The binder covers a broad surface of its target, an archaeal protein containing a putative pyridoxamine 5'-phosphate oxidase domain. That surface takes in the target's N-terminal helix, several strands and loops, and a second helical patch rich in aromatic side chains. All structures and outcomes here are computed predictions, and real binding may differ.

Target sequence: MATSEIILEEAPYLNLTTKGRRTGLSRTVELWFAFEDGKLFFLAHENSNWWKDLGKTPRVEIEVGEILFEGTGNLIQEQLEHVFNLFRRKYGDDQVSRWYGGHRSNRRVVAVELGKVLGKRPSEKMRPIELAA

The starting binder has 85 residues, with an extended N-terminal segment followed by three helices: MEHEPEYESEEEAEAMREFLMGRAMERLARRKAKYTVAELEQTHRELNEHIGMSRHRSPDSFLSRMLPVLFAAYREAKRRERAAQ

Computed backbone of the complex, before any changes:
Amino acid sequence: MATSEIILEEAPYLNLTTKGRRTGLSRTVELWFAFEDGKLFFLAHENSNWWKDLGKTPRVEIEVGEILFEGTGNLIQEQLEHVFNLFRRKYGDDQVSRWYGGHRSNRRVVAVELGKVLGKRPSEKMRPIELAA
Amino acid sequence: MEHEPEYESEEEAEAMREFLMGRAMERLARRKAKYTVAELEQTHRELNEHIGMSRHRSPDSFLSRMLPVLFAAYREAKRRERAAQ
């Protein structure tokens, strides 16, 4: 898990895929996130669809650094201030103020617990990455 | 592509991605002094285990961008290890 933790701790954004509440179709959104204690945390705008869709269908997919993970999401609004602090540590006060500086009540707090790494459907094997000295 | 934050334009979205990626690489580089040869070799094994499960590899992805930083960390860790022998 060391490689996965480095990616999860340091990647600047990720893709979250949810299943639409009404359509059943997958939708993907690129999101800022924080990672702590094996969980991903998000600050959704209250008007966005993805957190509402996740509320109905908690199983999601996370793609970060081209590695695909299964995930299970839930709403954890009681951790709002903690997650804002995680975002400030990761993205800096200026960026969080710029993009998240409205009323905090407009944010919905989502946690995603990661599950297994999901494979790409095999059509051609990717070449191994080499650590050369 | 749908994103949050809602950037003001596609040009701003791309600029923000590059800005954020640059900061991420700086943070990763600062962490390199904490890694031993063994930890980096384990990282390499784990990465290759996952790469067959990747959707694809883009030169602009975080995975592709982090590799030079990890390679530099590996070379430095090997140098420290040799100097200690």

Every replacement is made in the binder, and each variant is compared with the working design, the best so far.

What happens with Glu2→Ile, Pro5→Ile, Glu46→Ile and His56→Arg together? The ranking hardly moves, so the starting binder remains the working design. Ile2 keeps the backbone hydrogen bond to target Glu30, which needs no particular side chain. Ile5 still meets target Trp32 and Trp99 but loses Tyr100. Ile46 trades hydrogen bonds to the target's N-terminal backbone for packing against Thr3 and Ser4, while Arg56 finds no lasting partner.

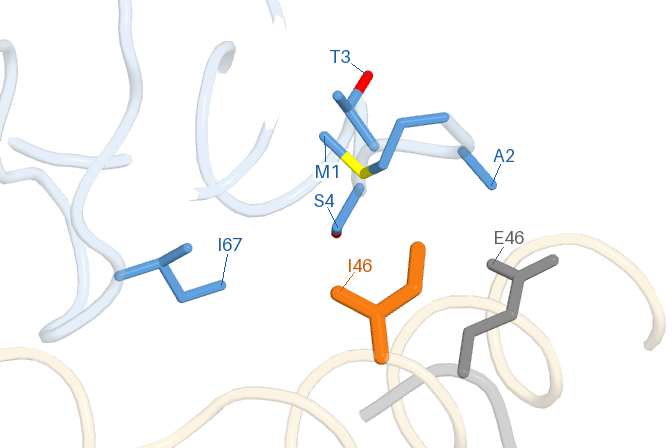
Glu46→Ile near target Ala2, Thr3 and Ser4, with the old side chain gray, the new one orange and target residues blue. In every panel, a dashed line is a polar contact in that particular model; the text follows the consensus of the predictions, so the two can differ.

How do His50→Leu and Pro68→Arg fare? This variant is predicted to bind better and becomes the working design. In the second helix, His50 lay against target Ile67 and Val117, whereas Leu50 settles against Thr3 and Ser4. Leucine may suit this partly nonpolar spot. Position 68 stays off the target, but removing a proline could steady the third helix, so either replacement may be responsible.

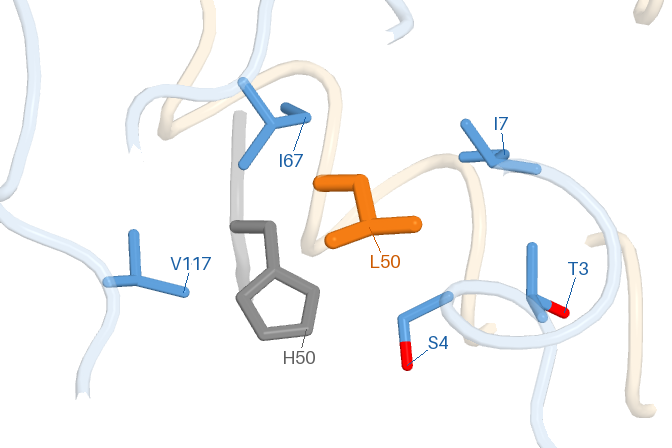
His50→Leu with target Thr3, Ser4, Ile7, Ile67 and Val117.

What about Asn48→Gln with Leu50→Met? The predicted effect is neutral, and neither is kept. Gln48 gives up asparagine's contact with target Pro128 and its hydrogen bond to the Ile129 backbone. Met50 reaches target Ile67 instead of Thr3 and Ser4. Another flexible, nonpolar side chain seems acceptable at 50, and the bond from 48 looks dispensable.

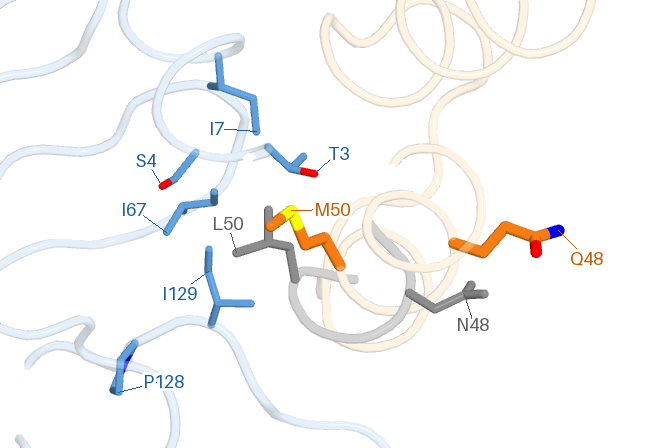
Leu50→Met and Asn48→Gln with target Thr3, Ser4, Ile67, Pro128 and Ile129.

What do Arg17→Ser and Leu20→Trp do in the first helix? They rank worse and are dropped. Ser17 hydrogen-bonds to target Tyr13 but cannot replace arginine's salt bridge to Glu30. Trp20 adds target Pro12 and Gln95 to leucine's partners, Trp32 and Tyr91, yet binder Met16 loses its hold on target Trp32 and Trp99. The missing charge, crowding by the large ring, or both could explain the result.

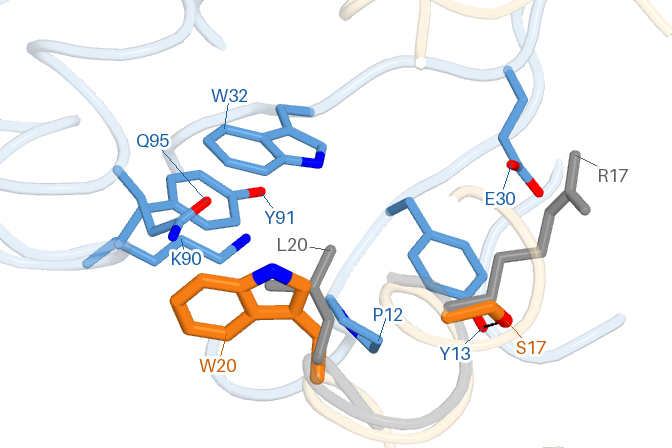
Leu20→Trp and Arg17→Ser with target Pro12, Tyr13, Glu30, Trp32 and Tyr91.

How does Met21→Glu combine with Leu50→Phe? The pair underperforms in silico, leaving the working design as it is. Met21 rested on target Pro12, while Glu21 turns to hydrogen-bond with Tyr13. Phe50 leaves target Thr3 and Ser4 for Ile67 and Val117. Losing the nonpolar cover over the proline may be costly, though the rigid ring at 50 could also contribute.

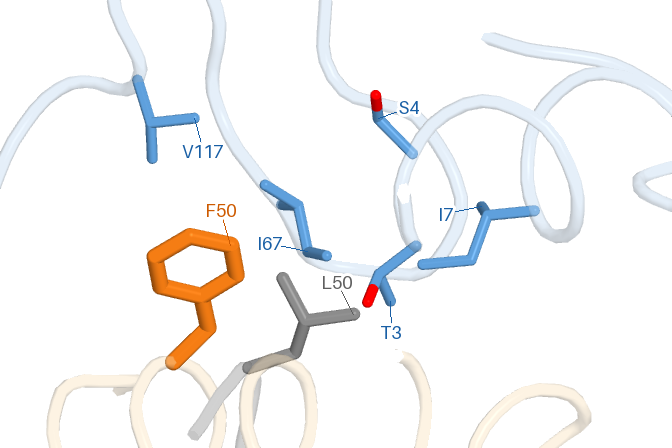
Leu50→Phe with target Thr3, Ser4, Ile67 and Val117.

What follows from Tyr35→Met and His56→Arg? The predicted effect is positive, and both are carried forward. Position 35 only grazes target Ile6 with either side chain. His56 merely brushed target Glu66, but the longer, positive Arg56 forms a salt bridge with Glu63. That pairing suits an acidic patch, although Arg56 made no such bridge in the first variant and cannot take sole credit.

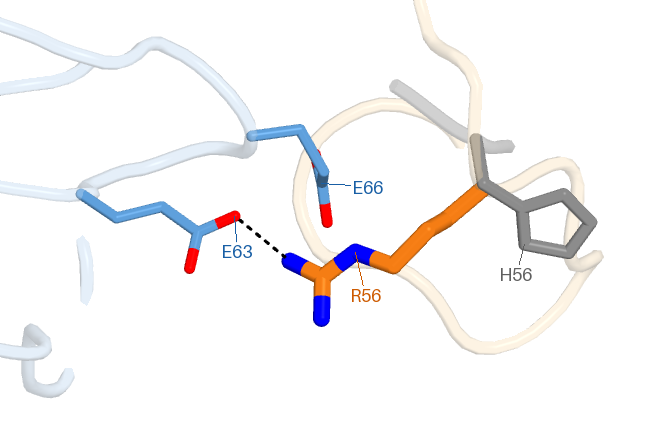
His56→Arg with target Glu63 and Glu66.

Do Met1→Val and Glu6→Pro make a difference? The variant ranks level with the working design and is set aside. Met1 lay against target Asn15 and Thr28, while the shorter valine just skims Thr28 and Glu30. Position 6 is at the fringe of target Trp99 before and after. Neither side chain appears to bear much of the interface.

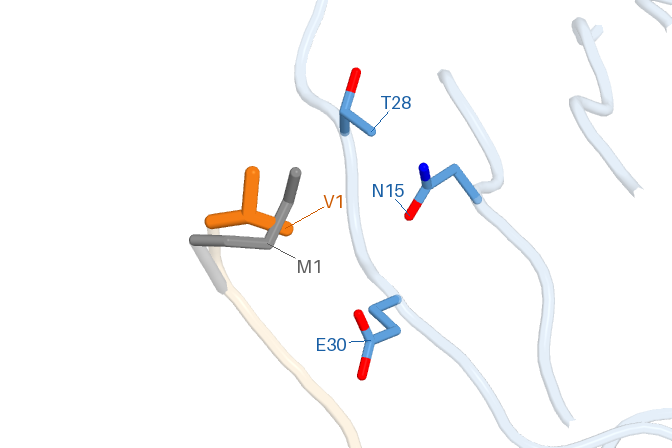
Met1→Val with target Asn15, Thr28 and Glu30.

What if Tyr7→Asn accompanies Glu46→Asn? Predicted binding is worse, so both are discarded. Tyr7 hydrogen-bonded to target Trp32 and leaned on Trp99, and Asn7 holds neither. Asn46 still touches target Thr3 but loses glutamate's hydrogen bonds to it. The binder shifts, and its Glu2 lets go of target Val29 and Glu30. Since Ile46 was tolerated without those bonds, the lost aromatic ring is a plausible cause, though it is not tested alone.

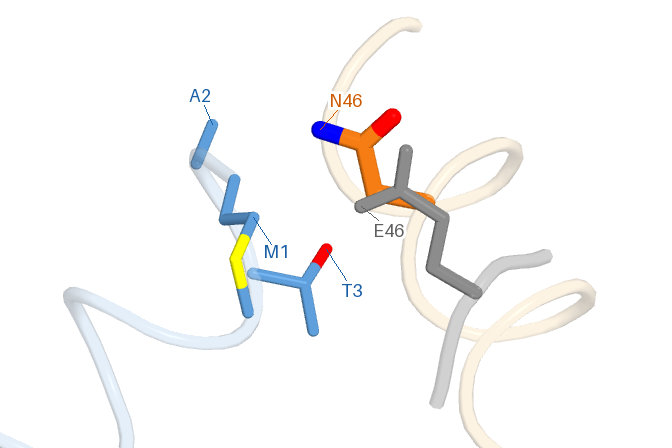
Glu46→Asn with target Met1, Ala2 and Thr3.

Where do His3→Tyr, Pro5→Phe, Leu47→His and Leu50→Glu lead? They rank worse, and none is retained. Tyr3 keeps the contact with target Glu30, and Phe5 keeps Trp32, Trp99 and Tyr100. His47 loses a faint touch on target Thr3. Leu50, against target Ile67 in the working design, becomes a glutamate paired with Lys120. The binder moves, and its Tyr7 and Glu12 lose bonds to target Trp32 and Arg98, respectively. The new salt bridge apparently does not compensate.

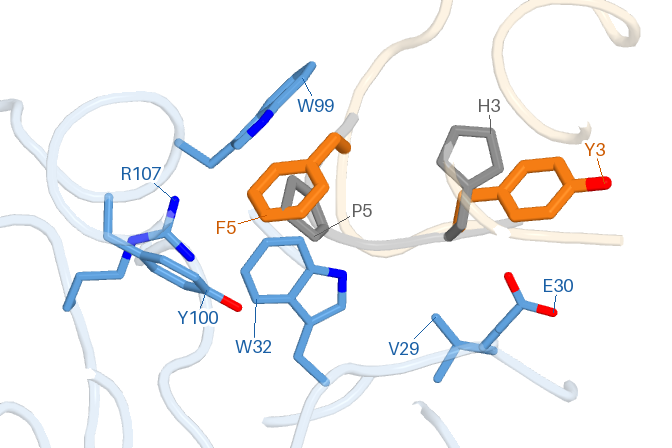
Pro5→Phe and His3→Tyr with target Glu30, Trp32, Trp99 and Tyr100.

What is the effect of Met1→Val with Glu12→Asp? There is no appreciable predicted change, and the working design stands. Val1 again loses target Asn15. Asp12 keeps the negative charge but, one carbon shorter, gives up the salt bridge to target Arg98 and the contact with Trp99. Those interactions therefore seem to contribute little.

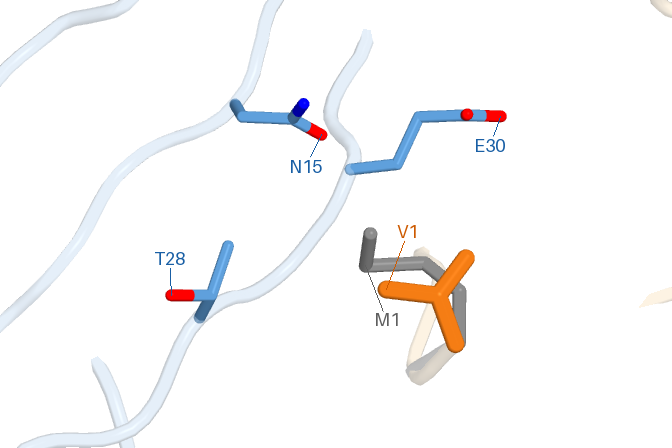
Met1→Val beside target Asn15, Thr28 and Glu30.

How do Arg27→Glu, Leu28→Glu, Glu46→Ala and Ser54→Thr perform? They rank far worse and are abandoned. The binder cannot be placed reliably, so only the old contacts are informative. Arg27 formed a salt bridge with target Glu10, and Leu28 rested against the same residue. Glutamates at both positions would probably repel it. Ala46 also removes the side chain that bonded to target Thr3, while Ser54 had only grazed Lys120.

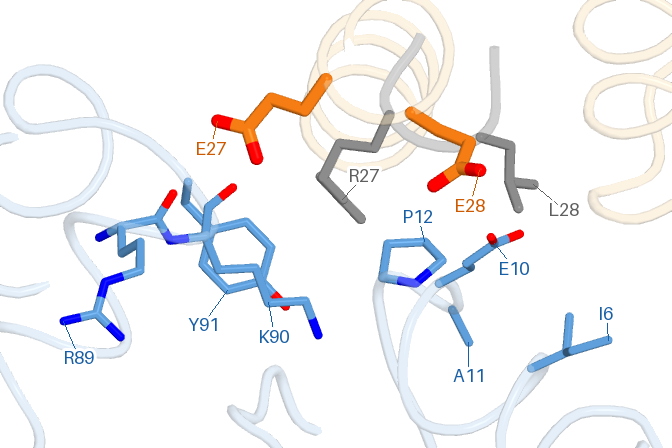
Arg27→Glu and Leu28→Glu with target Ile6, Glu10, Pro12 and Lys90.

What comes of Leu50→Phe with Met66→Lys? The variant is predicted to bind worse and is not adopted. Phe50 adds target Thr3, Ser4 and Ile7 to leucine's contact with Ile67. Lys66, in the third helix, keeps target Ile7, loses Ile6 and forms a salt bridge with Glu10. The binder repositions, and its Arg27 loses its own bridge to that glutamate. The lysine may compete for the same partner, although Phe50 has now appeared in two weaker-ranked variants.

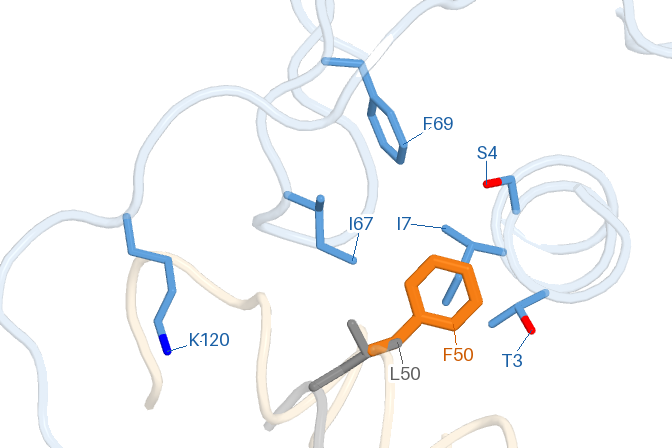
Leu50→Phe with target Thr3, Ser4, Ile7 and Ile67.

What happens when Ser54→Ala joins the reversal Arg56→His? The ranking is essentially unchanged, so the working design keeps Ser54 and Arg56. Position 54 swaps a slight touch on target Lys120 for slight touches on Glu66 and Ile67. His56 loses the salt bridge to target Glu63, while binder Arg55 gains a backbone hydrogen bond to target Glu66. The bridge seems optional, at least in this combination.

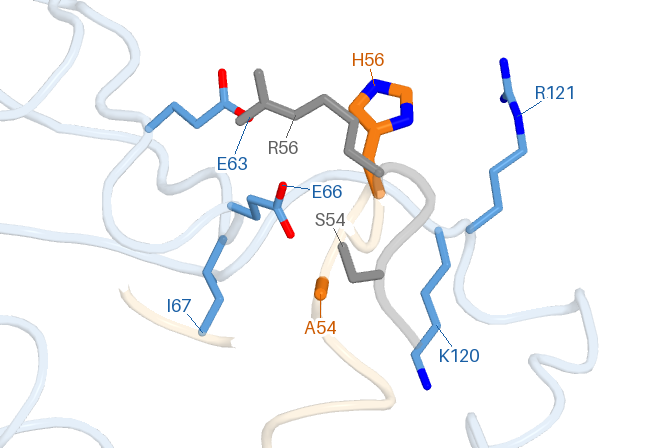
Ser54→Ala and Arg56→His with target Glu63, Glu66, Ile67 and Lys120.

How does the set Met1→Val, Lys32→Phe, Asn48→Gln and Ser54→Ala compare? It outperforms the working design in silico and takes its place. Ala54 now sits against target Glu66, where serine only brushed Lys120. Val1 has looser contacts than methionine, and positions 32 and 48 are off the target before and after. Val1, Gln48 and Ala54 each appeared in neutral variants, leaving Phe32 or the combination as candidates. The contacts do not clearly explain the gain.

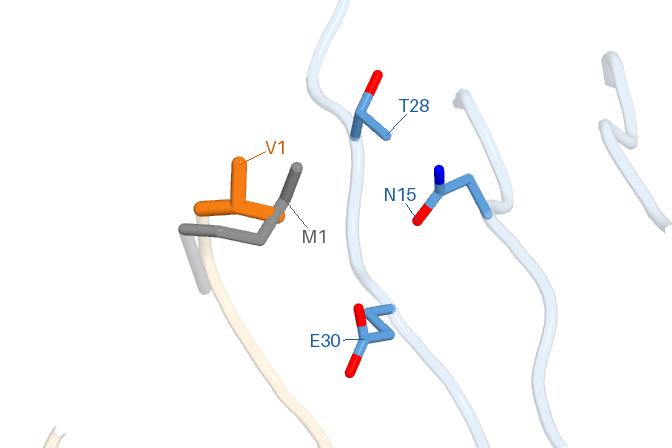
Met1→Val shown with target Asn15, Thr28 and Glu30.

What about Arg17→Met, Ala24→Ser, Arg27→Lys and Leu63→Arg? The predicted effect is strongly negative, and all are rejected. No dependable binding arrangement emerges. Met17 cannot keep the salt bridge to target Glu30, and Ser24 puts a hydroxyl where alanine met Pro12. Lys27 retains the charge that paired with target Glu10 but changes its geometry. Arg63 brings a charge where leucine nestled against target Ile7 and Ile67. Any of these could contribute.

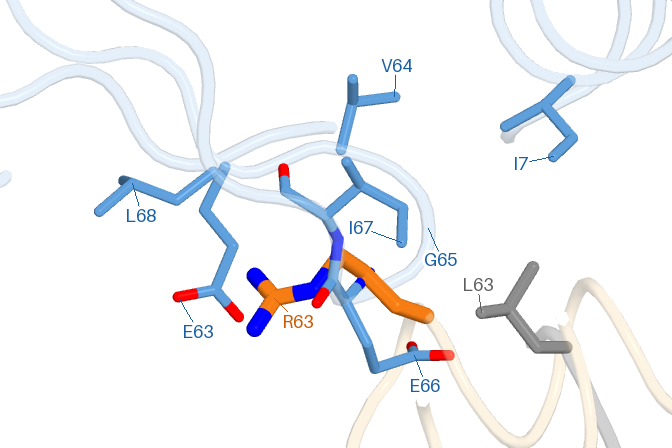
Leu63→Arg, laid onto the earlier design's pose, with target Ile7, Gly65, Glu66 and Ile67.

What results from Glu2→Lys, Met16→Asn, Arg17→Tyr and Leu28→Phe? This variant ranks far worse, so the working design holds. Lys2 keeps the backbone bond to target Glu30 but loses Val29. Asn16 hydrogen-bonds to target Gln95 while giving up methionine's packing against Trp32 and Trp99. Tyr17 retains target Tyr13 without the Glu30 salt bridge, and Phe28 adds Ile6 to the contact with Glu10. Uncovering the tryptophans and losing the bridge are likely costs.

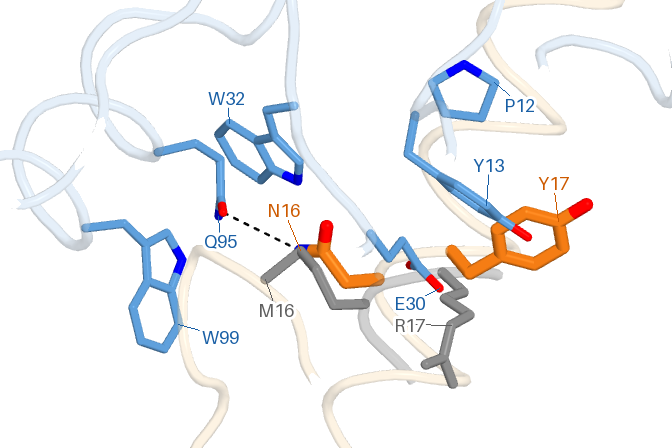
Met16→Asn and Arg17→Tyr with target Tyr13, Glu30, Trp32, Gln95 and Trp99.

The overall best design carries Met1→Val, Lys32→Phe, Tyr35→Met, Asn48→Gln, His50→Leu, Ser54→Ala, His56→Arg and Pro68→Arg. It ranks far better than the start, with a confidently predicted interface: VEHEPEYESEEEAEAMREFLMGRAMERLARRFAKMTVAELEQTHRELQELIGMARRRSPDSFLSRMLRVLFAAYREAKRRERAAQ

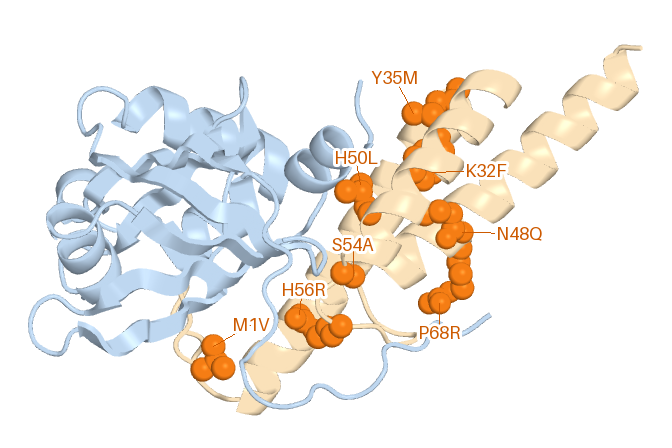
The final complex, with the target pale blue, the binder pale orange and side chains that differ from the start as orange spheres.

The predictions favor a binder whose N-terminal segment pairs backbone to backbone with target Glu30 and Trp32. Binder Pro5, Tyr7, Met16 and Leu20 supply nonpolar or aromatic cover for the patch formed by target Trp32, Tyr91, Trp99 and Tyr100, while Met21 and Ala24 cover target Pro12. Arginines at binder positions 17 and 27 meet target Glu30 and Glu10, and every variant replacing either ranks worse, though always alongside other replacements.

Around target Thr3, Ile7 and Ile67, the predictions favor leucine or methionine at binder position 50, together with nonpolar Phe62, Leu63 and Met66. Binder positions 1, 12, 48 and 56 appear more forgiving. The changes to avoid, judging from combined replacements, are acids facing target Glu10, charged or small polar side chains in the nonpolar contacts, and large rings at binder positions 20 and 50.